The binder covers a patch of the bacterial transcriptional regulator BolA where a helix lies beside a strand, offering hydrophobic side chains, arginines and exposed backbone.

Target sequence: MSEGTVAAEIRRRLEDAFAPQRLEIVDESERHRGHAGWREGGETHFSLLIVSAAFEGVSRIERQRRIHGLLADLLAGRVHALSVRALTPEEAARAGI

Starting minibinder, 82 residues: SKEAEKVLKELIELGEFEKELQGTTKLDKTIEKLKKMYNIVKNGGKVDPKEFKKVMDKFKEIAIGVDDVEFFELAKEIIENQ

This is the structural model for those sequences.
């Protein structure tokens, strides 16, 4: 079983950019059926959990800017919404995740 | 405190980012309240944790891109212990 094409591309880019210790990508499109940006076929709404040492010393806003910037073309196209949780390994450990 | 001042400034920045991301005015009041709280702390005052929770609950309800739950919990703890 494989991810959809958009999810696979998101994974490839995030792995290349951040070498994350943990990367969870969830297509949440069905939770948004009938709302803004929803389209049949999925891959319109994603949740990301990314844990990477690359975020050490990086402000919360800068993490958001880097991730959204890396995926900007997808957000201009099929992806309507991208929900991002970006943590260092230490922050993830403290939160029990 | 300096910690409270810092987390409030970051929350304002995240709110402005989310507002730009959505192209919305729905966060205007929430951001305005965060700025007032920032000014209180900057001037040596303390923010009411119950009011802070209400503001953050509204922030989380509106936000679609910024889902920094772990940071929101850290901010809550800092405000509670200011």
């Amino acid at each position: 079983m494989s991810e959809g094409t958009v999810a696979a591309e998101i994974r490839r880019r995030l792995e290349d950019a951040f070498a994350p210790q943990r990367l969870e990508i969830v297509d949440e499109s069905e939770r948004h059926r009938g709302h803004a940006g929803w389209r049949e076929g999925g891959e319109t709404h994603f949740s990301l959990l990314i844990v990477s040492a690359a975020f050490e010393g990086v402000s919360r806003i800068e993490r958001q800017r880097r991730i959204h910037g890396l995926l900007a073309d997808l957000l201009a196209g099929r992806v309507h919404a991208l929900s991002v949780r970006a943590l260092t390994p230490e922050e993830a450990a403290r939160a029990g995740i | 405190s300096k910690e409270a001042e810092k987390v409030l400034k970051e929350l304002i920045e995240l709110g402005e980012f989310e507002k730009e991301l959505q192209g919305t005015t729905k966060l205007d009041k929430t951001i305005e309240k965060l700025k007032k709280m920032y000014n209180i702390v900057k001037n040596g005052g303390k923010v009411d944790p119950k009011e802070f929770k209400k503001v953050m609950d509204k922030f989380k309800e509106i936000a679609i891109g910024v889902d920094d739950v772990e940071f929101f919990e850290l901010a809550k703890e800092i405000i509670e212990n200011q």

All structures and binding changes here are computed predictions, not measurements. Each round mutates the reference, meaning the best binder so far.

## Round 1

Q: Binder Glu13 touches target Ile61, and binder Asp68 forms a salt bridge with target Arg60. Is the E13M/D68W variant a poorer binder than the reference?

A: Yes, it is predicted to be far poorer, with no reliable placement on the target. Trading a charge pair for a bulky ring may be responsible, but the two mutations are not tested separately.

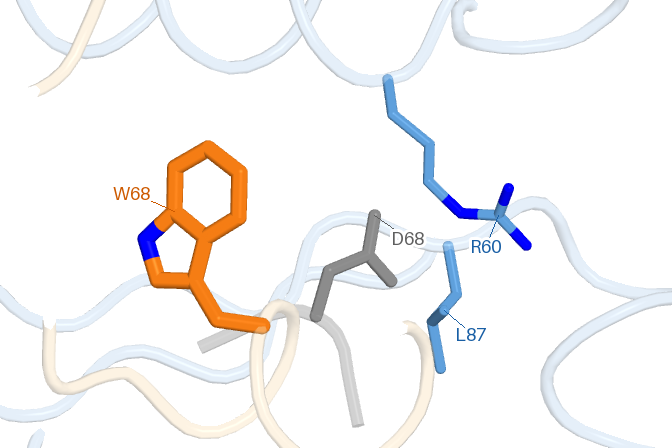
D68W near target Arg60 and Leu87, with the old side chain gray, the new one orange and target residues blue. Dashes in these pictures mark polar contacts in a single prediction; the description keeps to bonds found in a majority of the models.

## Round 2

Q: Phe17, in the binder's first helix, rests against target Ile61, Gln64, Arg65 and His68. Before F17N goes on the order sheet, does it hurt binding?

A: Yes, predicted binding suffers. Of those partners, Asn17 keeps only Ile61. A small polar amide probably cannot cover the target helix as the ring does.

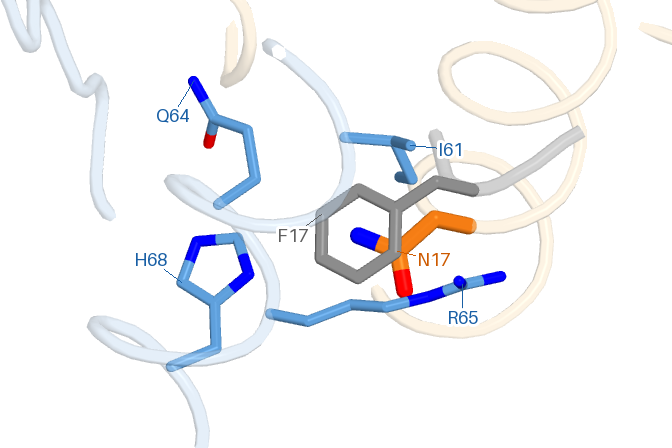
F17N beside target Ile61, Gln64, Arg65 and His68.

## Round 3

Q: Glu70, in the binder's fourth helix, makes a salt bridge to target Arg85 and touches target Leu87. Is E70L worth making?

A: Probably not; binding is predicted to fall steeply, and no dependable pose emerges. Leucine might suit Leu87, but it cannot replace the charge pairing with Arg85.

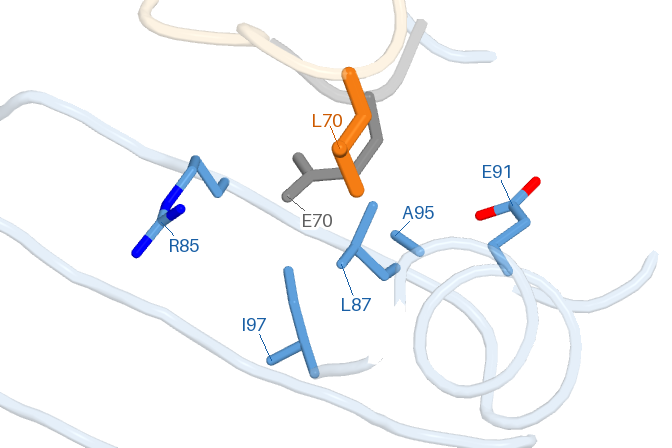
E70L near target Arg85 and Leu87.

## Round 4

Q: Binder Phe17 covers the target helix from Ile61 to His68, while binder Phe71 leans on target Arg60. Does F17S/F71E compromise binding?

A: Yes, predicted binding is severely compromised, and the binder's position becomes uncertain. Removing both rings likely strips away much hydrophobic contact, though each mutation's share is unknown.

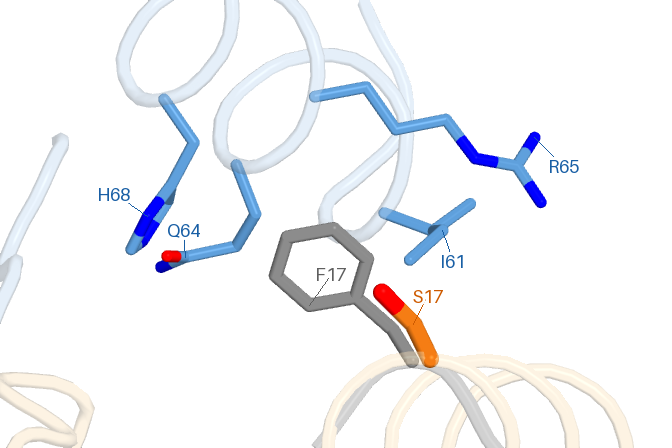
F17S, overlaid on the reference pose, with target Ile61, Gln64, Arg65 and His68.

## Round 5

Q: In the binder's loop, Ile64 grazes target Ala81, Leu82 and Ser83. Binder Asp67 hydrogen-bonds to target Ser83 and the Val84 backbone, and touches Arg85. If I64T/D67F were made, would binding suffer?

A: Yes, it is expected to. The Thr64 backbone bonds to target Ser83, but Phe67 only skims Val84 and Arg85. The ring may be too bulky beside the strand, although its effect is not isolated.

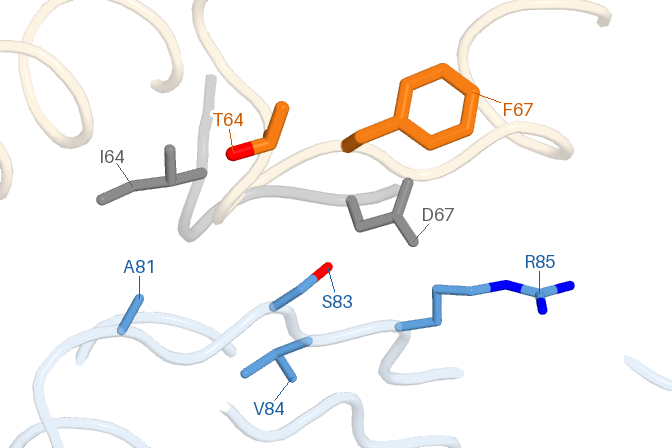
I64T/D67F beside target Ala81, Ser83, Val84 and Arg85.

## Round 6

Q: Glu13, in the binder's first helix, lies against target Ile61. Is the E13L variant a poorer binder than the reference?

A: No, it is predicted to be better, and becomes the reference. Leu13 still touches Ile61, plausibly as a better hydrophobic match. Binder Glu10 gains hydrogen bonds to target Ser59 and the Arg60 backbone, while binder Asp67 loses its hold on target Val84 and Arg85.

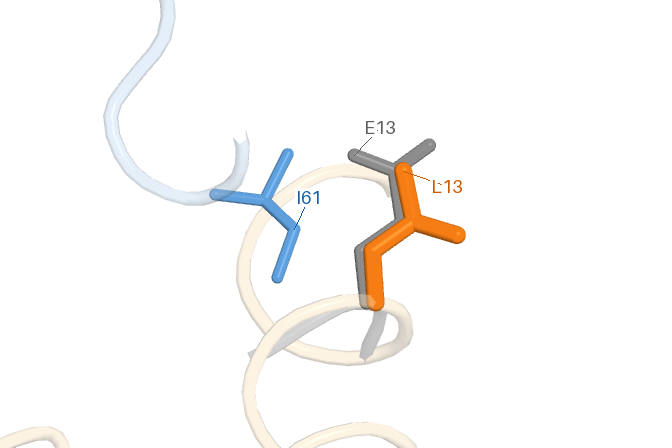
E13L beside target Ile61.

## Round 7

Q: Binder Glu70 pairs with target Arg85 and contacts Leu87. Before E70D is ordered, does it hurt binding?

A: Yes, predicted binding suffers badly. Asp70 keeps both contacts, but hydrogen bonds from binder Gly65 to target Val84 and from binder Glu10 to target Ser59 disappear. Reaching Arg85 with a shorter side chain may pull the binder out of alignment.

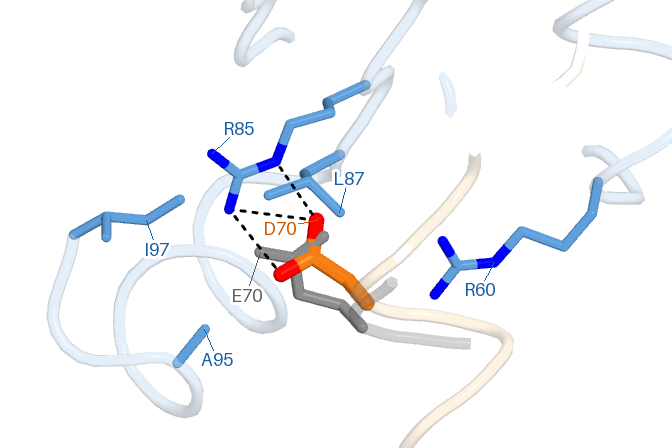
E70D near target Arg60, Arg85 and Leu87.

## Round 8

Q: Binder Val66 sits against target Gln64, and binder Phe71 against target Arg60. Is V66S/F71Q worth a try?

A: Probably not; a large loss is predicted, with no convincing bound arrangement. Both mutations replace hydrophobic contacts with polar groups, and either or both could be to blame.

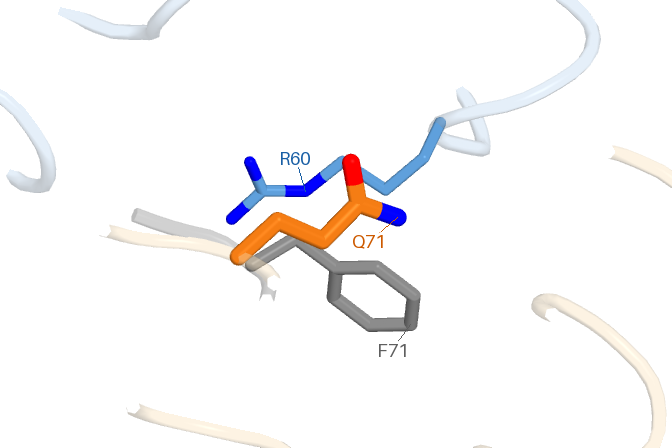
F71Q, overlaid on the reference pose, with target Arg60.

## Round 9

Q: Binder Glu10 hydrogen-bonds to target Ser59 and the backbone of Arg60 and Ile61. Does E10N compromise binding?

A: Yes, heavily, according to the prediction. Asn10 makes no lasting target contact. Glutamate probably caps the start of the target helix, where free backbone NH groups welcome a negative charge; asparagine is shorter and neutral.

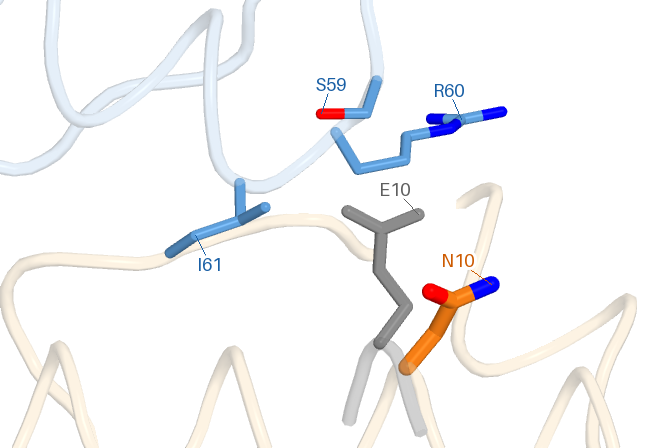
E10N beside target Ser59, Arg60 and Ile61.

## Round 10

Q: Asp68, in the binder's loop, forms a salt bridge with target Arg60. If D68A were made, would binding suffer?

A: Yes, modelled binding weakens. Ala68 has no stable target contact, and binder Glu10 lets go of target Ser59. Contacts gained elsewhere apparently do not make up for these polar interactions.

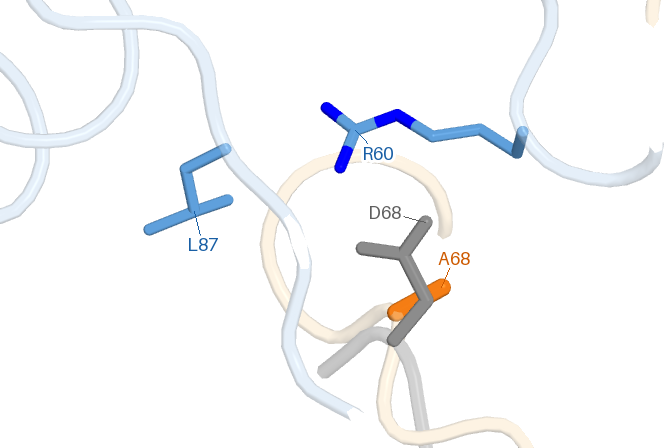
D68A near target Arg60 and Leu87.

## Round 11

Q: Binder Phe17 nestles among target Ile61, Gln64, Arg65 and His68. Is the F17Y variant a poorer binder than the reference?

A: Yes, far poorer in the prediction. Tyr17 keeps the same partners, though binder Val66 leaves target Gln64 and binder Glu10 loses its bond to target Ser59. The added hydroxyl may fit badly, but the contacts do not explain so large a drop.

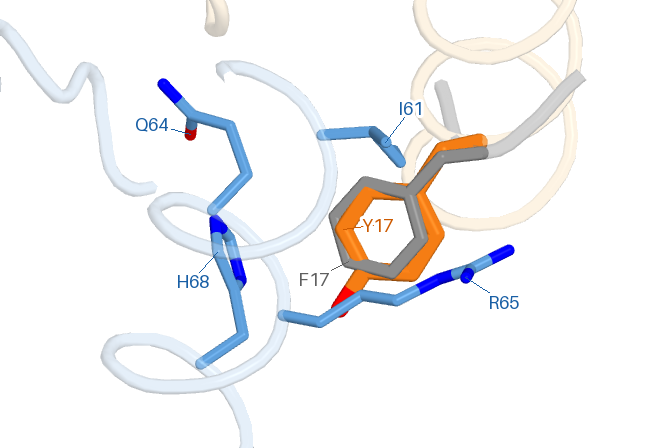
F17Y beside target Ile61, Gln64, Arg65 and His68.

## Round 12

Q: Binder Asp67 now only brushes target Ser83, Val84 and Arg85. Before D67A goes on order, does it hurt binding?

A: No, it is predicted to help, and joins E13L in the reference. Ala67 restores the backbone hydrogen bond to target Val84, perhaps because a small side chain lets the loop settle against the strand. Binder Asp68 trades its salt bridge with target Arg60 for a hydrogen bond to target Gln64.

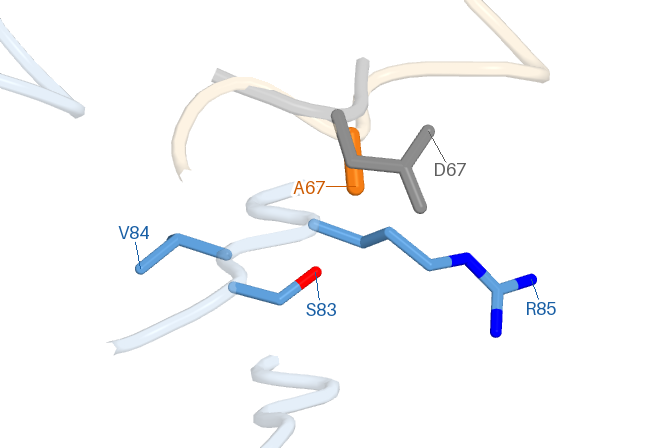
D67A beside target Ser83, Val84 and Arg85.

## Round 13

Q: Binder Gly15 has no persistent target contact, and binder Val69 just reaches target Arg85. Is G15A/V69I worth making?

A: Probably, yes. A gain is predicted, and both mutations are carried forward. Ile69 rests more fully on Arg85, while Ala15 stays off the interface and may steady the binder's first helix. Neither can be credited alone.

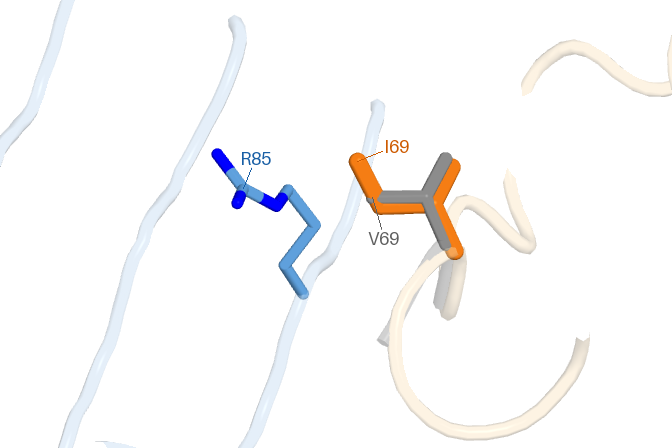
V69I beside target Arg85.

## Round 14

Q: Binder Glu10 bonds to the backbone of target Arg60 and Ile61, and binder Phe71 lies against that same arginine. Does E10W/F71D compromise binding?

A: Yes, predicted binding drops sharply, leaving no trustworthy pose. The likely cost is losing the helix cap, the aromatic contact or both.

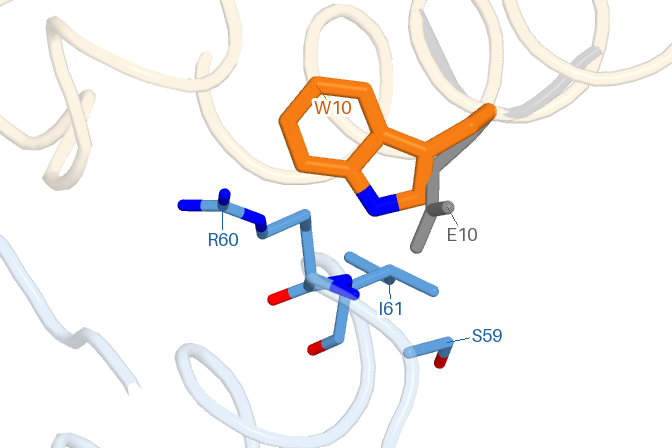
E10W, overlaid on the reference pose, with target Ser59, Arg60 and Ile61.

## Round 15

Q: Binder Phe71 touches target Arg60. If F71Y were made, would binding suffer?

A: No, it is expected to hold steady, and the reference keeps phenylalanine. Tyr71 also meets Arg60, suggesting that either ring serves here.

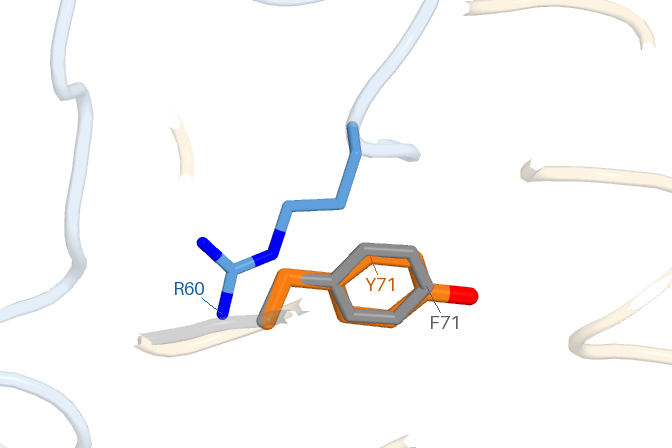
F71Y beside target Arg60.

## Round 16

Q: Binder Glu10 engages the target backbone at Arg60 and Ile61, and binder Glu70 pairs with target Arg85. Is the E10I/E70W variant a poorer binder than the reference?

A: Yes, it is predicted to be much poorer and cannot be placed with confidence. Neither new side chain can mimic a carboxylate, consistent with the earlier losses at each position.

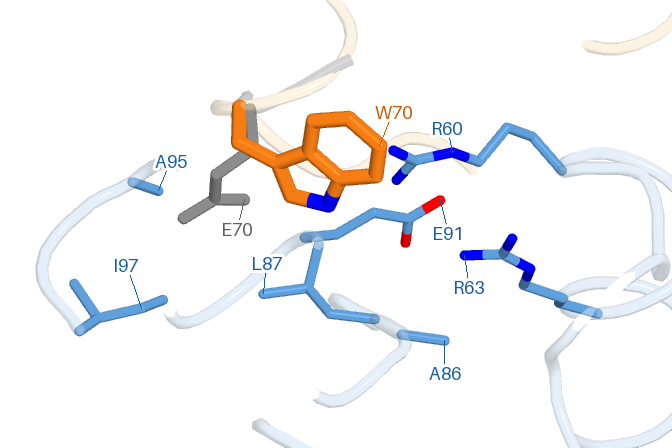
E70W, overlaid on the reference pose, with target residues including Arg60, Leu87 and Ile97.

## Round 17

Q: Binder Ala67 shares a backbone hydrogen bond with target Val84. Before A67L is ordered, does it hurt binding?

A: Yes, computed binding suffers greatly, and no reliable complex emerges. Leucine probably crowds the target strand, as phenylalanine may in round 5.

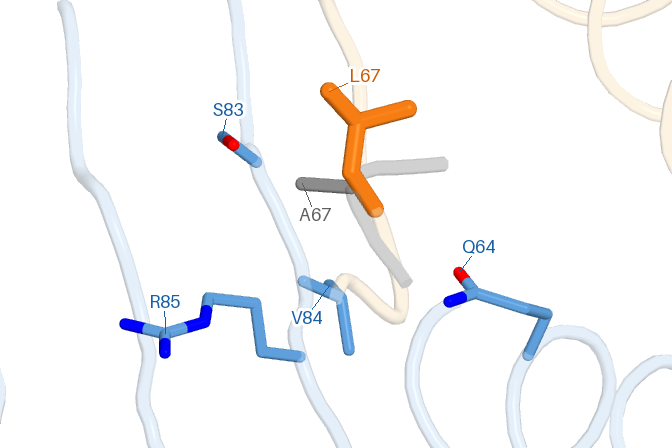
A67L, overlaid on the reference pose, with target Gln64, Ser83, Val84 and Arg85.

## What the predictions favor

The best design carries E13L/G15A/D67A/V69I and is predicted to bind far better than the starting one.

Final sequence: SKEAEKVLKELILLAEFEKELQGTTKLDKTIEKLKKMYNIVKNGGKVDPKEFKKVMDKFKEIAIGVADIEFFELAKEIIENQ

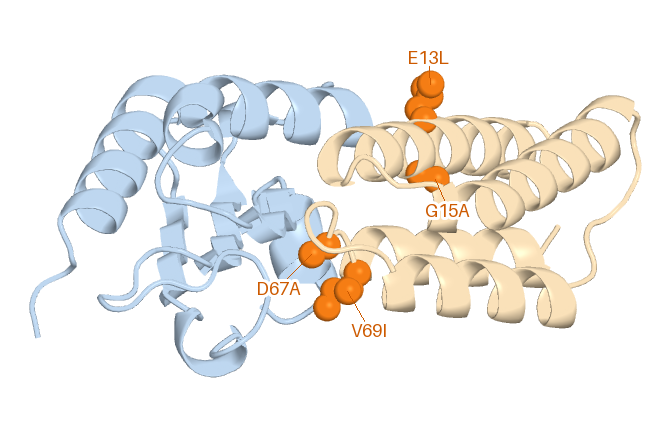
The final complex, with the target pale blue, the binder pale orange and the mutated side chains as orange spheres.

Along the target helix, the predictions favor binder Glu10 at the exposed backbone, Leu13 against target Ile61, and Phe17 across the helix face. Binder Leu14 and Leu21 extend this hydrophobic surface but are untested.

Along the target strand, they favor backbone hydrogen bonds from binder Gly65 and a small Ala67 to target Val84, plus the full reach of binder Glu70 to target Arg85. Binder Ile69 is supported only together with Ala15. Binder position 68 does better with aspartate, able to engage target Arg60 or Gln64, than with alanine, and position 71 accepts phenylalanine or tyrosine against target Arg60.

The predictions argue against bulk at binder position 67, removing the acids at 10, 68 or 70, and making hydrophobic contacts polar. Even the conservative-looking E70D and F17Y are predicted to be very costly.